Nanobody variants against a Pocillopora Myb/SANT-like protein

The nanobody covered a largely helical surface, with an adjoining loop, on a Myb/SANT-like DNA-binding domain-containing protein from Pocillopora. All structures were predicted, and all binding changes were computed from them rather than measured.

Target sequence: MASPAKKVRKANFSPAEISVLTEKFEENMDILQSKFTNSMTNAKKNKIWEEISEAVNAVGVTARSTQEVRDKWKNLQSHAKREFSSFKSEQKKTGGGPAPPNP

Starting nanobody: QLQLVETGGGLVKPGGSLRLSCVVSGFGVGLHFFAWVRQAPGKELEWVSSIFIYDGTSYYEDSVKGRFTISTDNAKNTLYLQMSSLKPEDTAVYYCARVRYENARAGGGATHWGQGTQVTVSS

Here is the predicted structure of the unmutated complex.
Amino acid sequence: MASPAKKVRKANFSPAEISVLTEKFEENMDILQSKFTNSMTNAKKNKIWEEISEAVNAVGVTARSTQEVRDKWKNLQSHAKREFSSFKSEQKKTGGGPAPPNP
Amino acid sequence: QLQLVETGGGLVKPGGSLRLSCVVSGFGVGLHFFAWVRQAPGKELEWVSSIFIYDGTSYYEDSVKGRFTISTDNAKNTLYLQMSSLKPEDTAVYYCARVRYENARAGGGATHWGQGTQVTVSS
């Protein structure tokens, strides 16, 4: 007996999904941004992404695969770098240059 | 490390206007919900307004709808609360806060706080 599945064009990630994804990434940032590439670290990263995907799907309407969530994160980071100047400059500029005006 | 810095508070007469600013820095700033939360003297914290910076989705507590507008300037990593038609009841310390999505329309539950800025509405 075939299941009558409705195929709906997948909606963009919602504010809830993006917020949860970002929060979960931040909570696991030490592992997820580790430069180590050994098999134990990669296994930890993969497990964490599965957990992040579960959290995202708990607040979403359309089920997302773990790979779709990982790909979305790459797109979000790319977009944020273009839109929010402090992501990039905060990490590198601590010299004696003048402070921004205003307070 | 997330940092939140509020400015723009002050003394204003009833019916007046004031704009609060909150400069935000840290991981994923454009990908979180942020809120304005206030505390009047002797009262509990009260959620005022929230925004999801990425797409501008915003919510307001009923008593401020039509009077307050939350907005952002993403190039400056700053969110604003434009307050108009101010009433003495709006007198409070106003905090900028990062909130989880489930608290974006309910108040409370902020994960990170600024130091607050005082707004006083008085004749």
């Amino acid at each position: 007996m075939a299941s009558p599945a409705k195929k709906v064009r997948k909606a963009n990630f919602s504010p809830a999904e993006i917020s949860v994804l970002t929060e979960k990434f931040e909570e696991n940032m030490d592992i997820l941004q580790s430069k180590f590439t050994n098999s134990m670290t990669n296994a930890k990263k993969n497990k964490i992404w599965e957990e992040i995907s579960e959290a995202v799907n708990a607040v979403g309407v359309t089920a997302r695969s773990t790979q779709e969530v990982r790909d979305k994160w790459k797109n979000l980071q790319s977009h944020a770098k273009r839109e929010f100047s402090s992501f990039k400059s905060e990490q590198k500029k601590t010299g004696g240059g003048p402070a921004p005006p205003n307070p | 490390q997330l940092q939140l810095v509020e400015t723009g508070g002050g003394l204003v007469k009833p019916g007046g206007s004031l704009r609060l600013s909150c400069v935000v820095s840290g991981f994923g700033v454009g990908l979180h919900f942020f809120a304005w939360v206030r505390q009047a003297p002797g009262k509990e914290l009260e959620w005022v307004s929230s925004i999801f910076i990425y797409d501008g989705t915003s919510y307001y507590e009923d008593s401020v709808k039509g009077r307050f507008t939350i907005s952002t300037d993403n190039a400056k990593n700053t969110l604003y609360l434009q307050m108009s038609s101010l009433k003495p009841e709006d007198t409070a310390v106003y905090y900028c806060a990062r909130v989880r999505y489930e608290n974006a329309r309910a108040g409370g539950g902020a994960t990170h706080w600024g130091q607050g800025t005082q707004v006083t509405v008085s004749s």

Residues were numbered sequentially along each chain, not by an antibody scheme. Each step mutated the template, meaning the best design up to that point, and was compared with it.

1. The predicted effect of G28F, in CDR1, on binding was positive. Glycine had only grazed target T22 and F87, whereas phenylalanine lay against T22, F25, E26, M29 and W73, taking over several contacts from binder F27. Binder H32 also gained a hydrogen bond to target E26. The ring probably suited this largely hydrophobic patch, and it was carried forward.

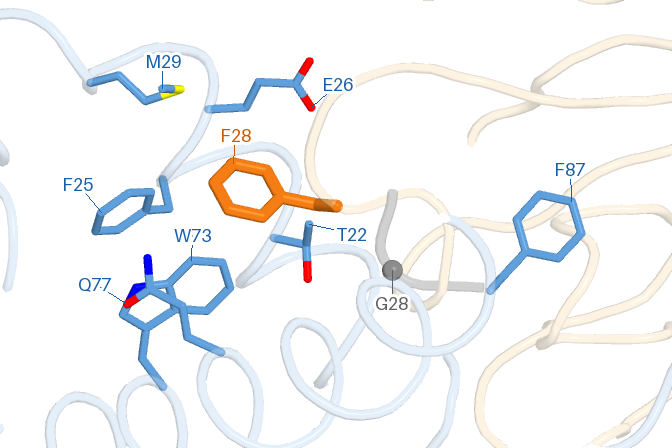
G28F beside target T22, F25, M29 and W73, with the old residue gray, the new one orange and target residues blue. Dashes in these pictures mark polar contacts in a single prediction; the discussion ignores those that don't recur across predictions.

2. Introducing F28Y was predicted to leave binding about intact. Tyrosine kept target W73 but exchanged T22, F25, E26 and M29 for A80 and Q77, hydrogen bonding to the latter. The new contacts apparently offset the lost ones. The template kept F28.

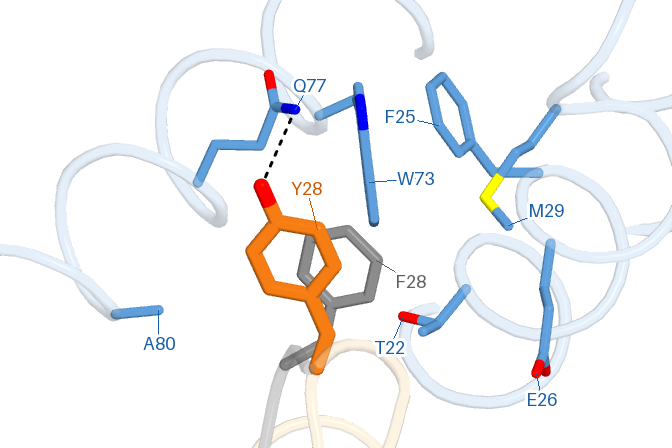
F28Y with target F25, W73, Q77 and A80.

3. As a variant of the template, F33H in CDR1 was a far weaker predicted binder. Phenylalanine had rested on target P15 and S19. The histidine variant could not be placed reliably, so its contacts offered no explanation, although a more polar ring may suit proline poorly.

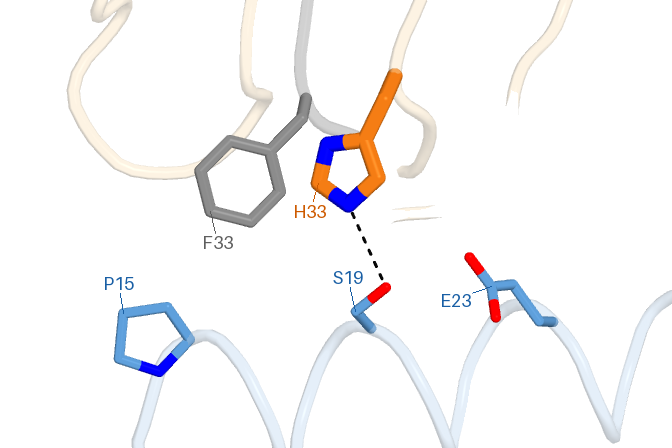
F33H with target P15, S19 and E23.

4. The computed effect of F34Y, in CDR1, was positive. Neither residue touched the target consistently, but the backbone of binder L31 gained a hydrogen bond to target T22. The added hydroxyl may have acted indirectly, by adjusting the loop. Y34 entered the template.

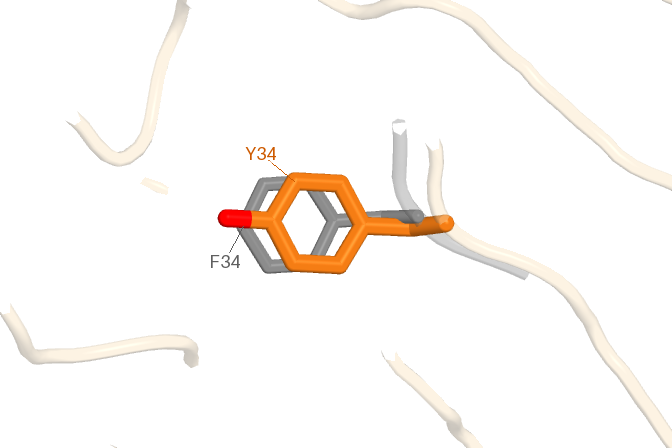
F34Y, with no target residue near enough to draw.

5. Introducing F28I lowered predicted binding. Of the target patch that phenylalanine had covered, isoleucine reached only W73. The nanobody shifted, and its H32 lost contact with target E23 and E26, although its R100 gained a salt bridge to E27. The short, β-branched side chain probably lacked the necessary reach.

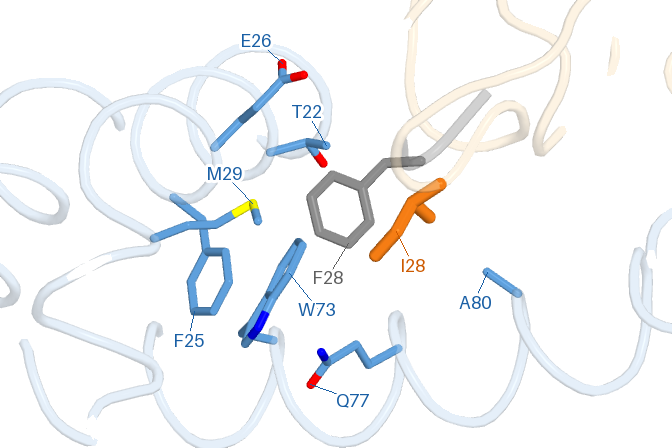
F28I with target T22, F25, M29 and W73.

6. The F28M variant was modelled as about as effective a binder as the template. Methionine contacted target W73 and Q77, while binder F27 took up the vacated T22, F25 and E26. This sharing of the patch may have compensated for lost hydrogen bonds to target T22 and E26. F28 was retained.

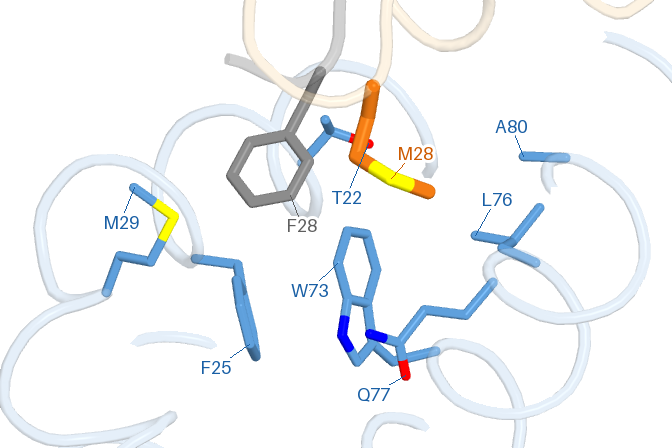
F28M with target T22, F25, W73 and Q77.

7. The predicted effect of F33M was negative. Where the ring had covered target P15 and S19, methionine only brushed S19. Binder Y101 picked up target P15 but left V20 and V59, and binder F52 lost target S19. Hydrophobicity alone seemed insufficient here without the flat phenyl face.

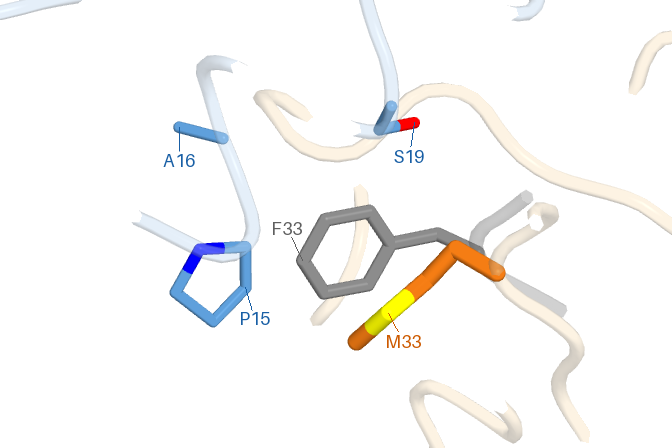
F33M with target P15, A16 and S19.

8. Introducing R98N in CDR3 sharply lowered computed binding. Arginine had formed a salt bridge with target E26, whereas the shorter, neutral asparagine made no lasting contact. Binder H32 also lost its packing against target E23. Removal of the charge pair was the likely cause.

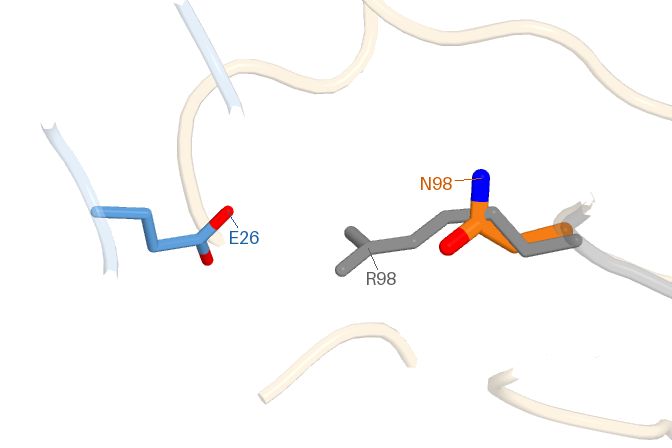
R98N with target E26.

9. As a variant of the template, F52N in CDR2 was expected to bind far more weakly. Phenylalanine had covered target P15, I18 and S19, next to binder F33. No dependable arrangement was obtained for the variant, but a small polar amide would plausibly leave this mostly nonpolar surface poorly covered.

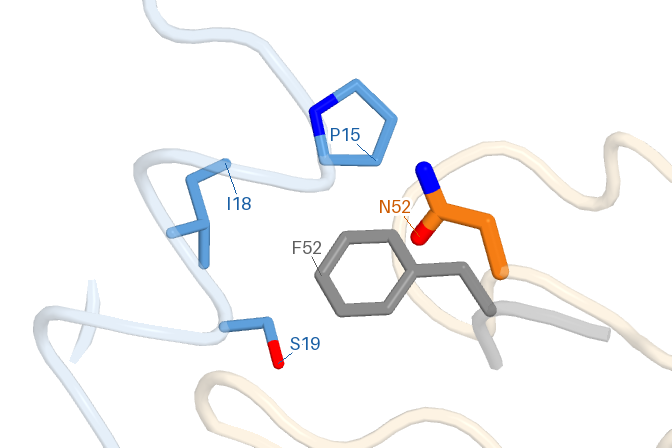
F52N, laid onto the earlier design's pose, with target P15, I18 and S19.

10. The modelled effect of S58T, in CDR2, was essentially neutral. Neither serine nor threonine engaged the target steadily, so the extra methyl group presumably had little to gain or disturb. The template was unchanged.

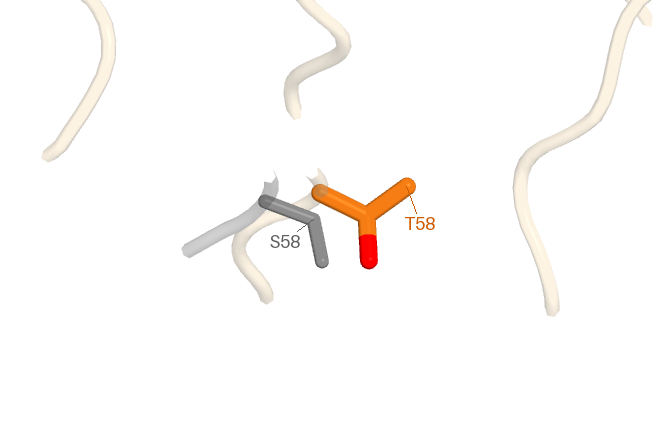
S58T, with no target residue within drawing range.

11. Introducing Y54V in CDR2 greatly reduced predicted binding. Tyrosine had spanned target I18, L76 and H79, whereas valine scarcely reached H79. Binder Y101 also lost target V20. Valine, though hydrophobic, was probably too short to fill the site.

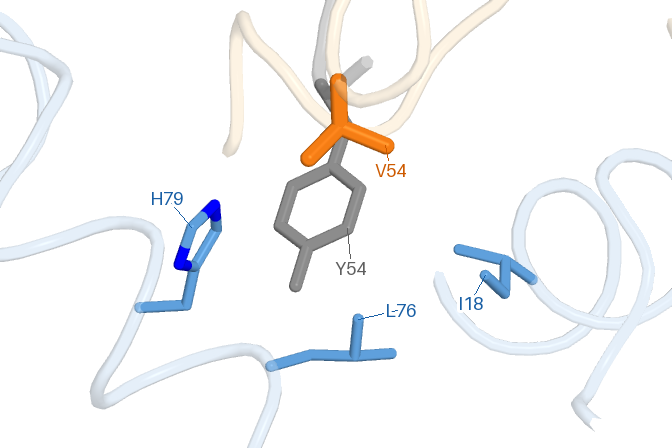
Y54V with target I18, L76 and H79.

12. The CDR3 variant Y101L was a weaker predicted binder than the template. Leucine preserved the contacts with target A16 and V59 but lost V20, and the nanobody moved on the target. The broader tyrosine ring may have helped to seat this edge of the interface.

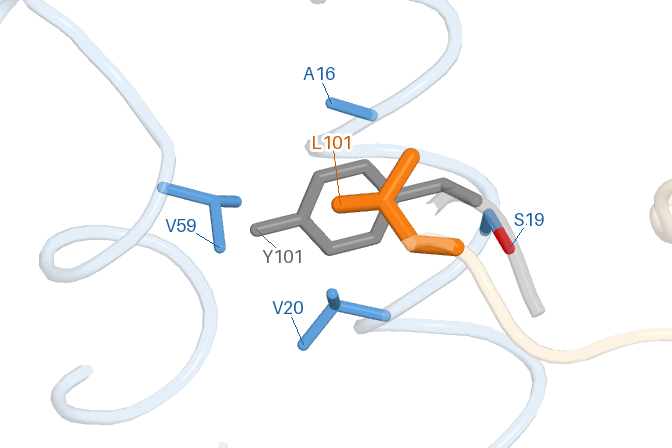
Y101L with target A16, S19, V20 and V59.

13. The joint effect of I53M and Y54L, in CDR2, on computed binding was positive. Binder I53 had no stable contact in this template, whereas M53 reached target F84. Binder L54 kept target H79 and traded I18 and L76 for F84. Elsewhere, binder F28, L31 and N74 gained target Q77, I18 and E83, respectively. Nonpolar packing around target F84 was a plausible explanation, though this step did not separate the mutations. Both were carried forward.

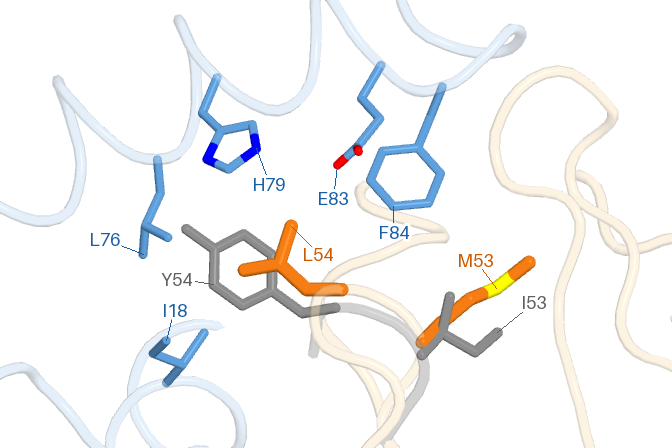
I53M and Y54L with target I18, L76, H79, E83 and F84.

14. Introducing F28R and G30A together in CDR1 lowered predicted binding. Arginine formed a salt bridge with target E26 and kept T22 and W73, but lost F25, M29, Q77 and F87. Alanine lacked even glycine's slight contact with target F84. The nanobody shifted, and its M53 lost that residue too. The charge pair may not have repaid the lost packing, but neither mutation was tested alone.

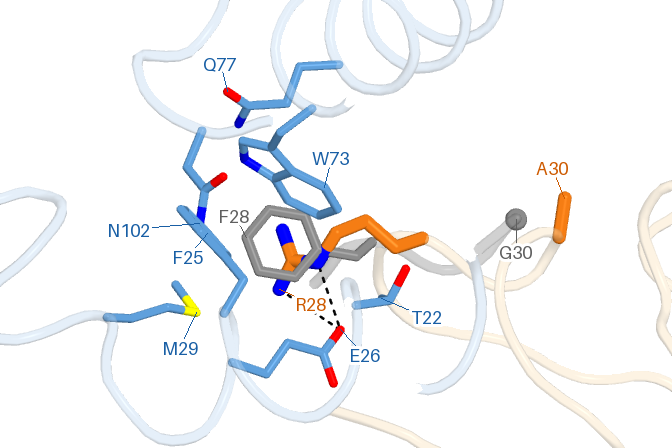
F28R and G30A with target T22, F25, E26, M29 and W73.

15. As a variant of the template, G107A in CDR3 was a stronger predicted binder. Neither residue made a persistent target contact, yet binder F27 gained target S89 and binder L31 gained target F87. Alanine may have restrained CDR3, although the contacts did not establish a mechanism. A107 joined the template.

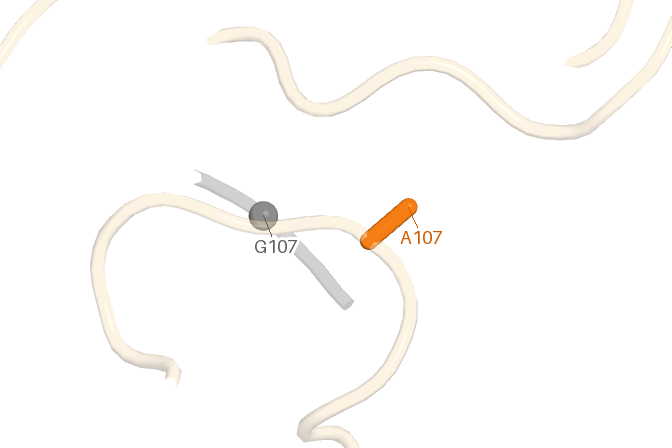
G107A, with no target residue close enough to show.

16. The predicted effect of R100K, in CDR3, was about neutral. Lysine lay against target E23 as arginine had, suggesting that either long, positively charged side chain could serve. The template kept R100.

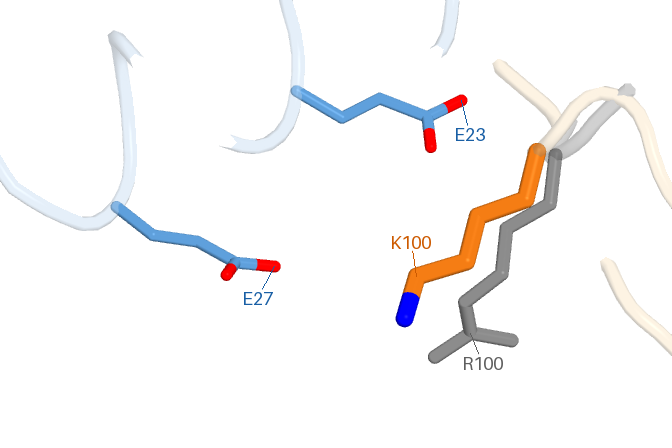
R100K with target E23 and E27.

17. Introducing F27L and L31F together in CDR1 lowered modelled binding. Binder L27 kept target M29 but lost the loop stretch from K88 to Q91. Binder F31 retained target I18, T22, W73 and L76, exchanged F87 for A80, and lacked the backbone hydrogen bond to T22. Binder F28 also lost target F87, S89 and its backbone hydrogen bond with K88. Release of the target loop probably mattered, though the loss could not be assigned to either mutation.

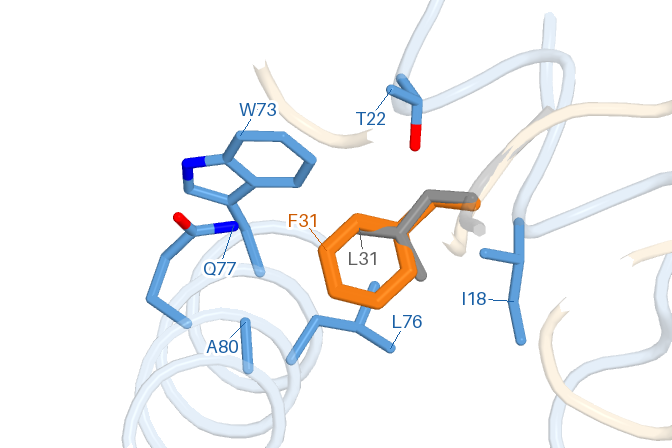
L31F, with the old binder laid onto the new pose, beside target I18, T22, W73, L76 and A80.

18. The L54Y variant was computed to bind more weakly than the template. Tyrosine recovered target I18 and L76 and kept H79, but gave up F84. Binder L31 lost target I18, and binder framework residue N74 lost its packing and hydrogen bond with target E83. With M53 present, leucine was thus preferred, perhaps because it reached the target's F84 without displacing other contacts.

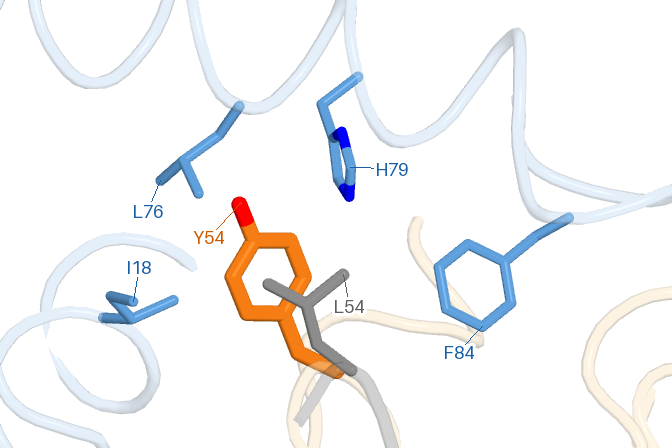
L54Y, with the old binder laid onto the new pose, beside target I18, L76, H79 and F84.

The best design overall was the template from step 15, carrying G28F, F34Y, I53M, Y54L and G107A. Its predicted binding was far better than that of the start, and its interface was modelled with confidence.

Final nanobody: QLQLVETGGGLVKPGGSLRLSCVVSGFFVGLHFYAWVRQAPGKELEWVSSIFMLDGTSYYEDSVKGRFTISTDNAKNTLYLQMSSLKPEDTAVYYCARVRYENARAAGGATHWGQGTQVTVSS

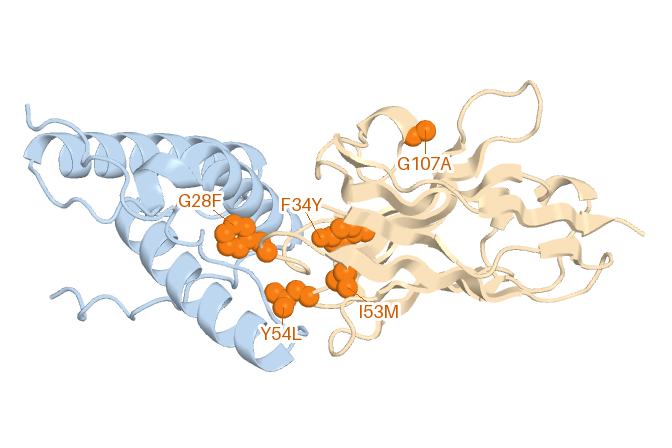
The whole final complex, with the target pale blue, the binder pale orange and side chains that differ from the start as orange spheres.

Overall, the predictions favored broad hydrophobic coverage by CDR1 and CDR2. Binder position 28 needed a large side chain against the target patch around W73, with phenylalanine, tyrosine and methionine performing similarly. Phenylalanines at binder positions 33 and 52 suited target P15 and S19, while binder M53 and L54 together covered target F84. Binder F27 and L31 were best kept as a pair, the former against the target loop and the latter against its helices. In CDR3, the predictions favored R98 opposite target E26, tyrosine at 101, and either arginine or lysine at 100. Binder Y34 and A107 helped without steady target contact.

The predictions disfavored glycine or isoleucine at binder position 28, histidine or methionine at 33, valine or, alongside M53, tyrosine at 54, and leucine at 101. They also disfavored the paired mutations F28R with G30A and F27L with L31F. The largest predicted losses came from polar replacements for binder F33 and F52, a short side chain at 54, and removal of the charge at 98.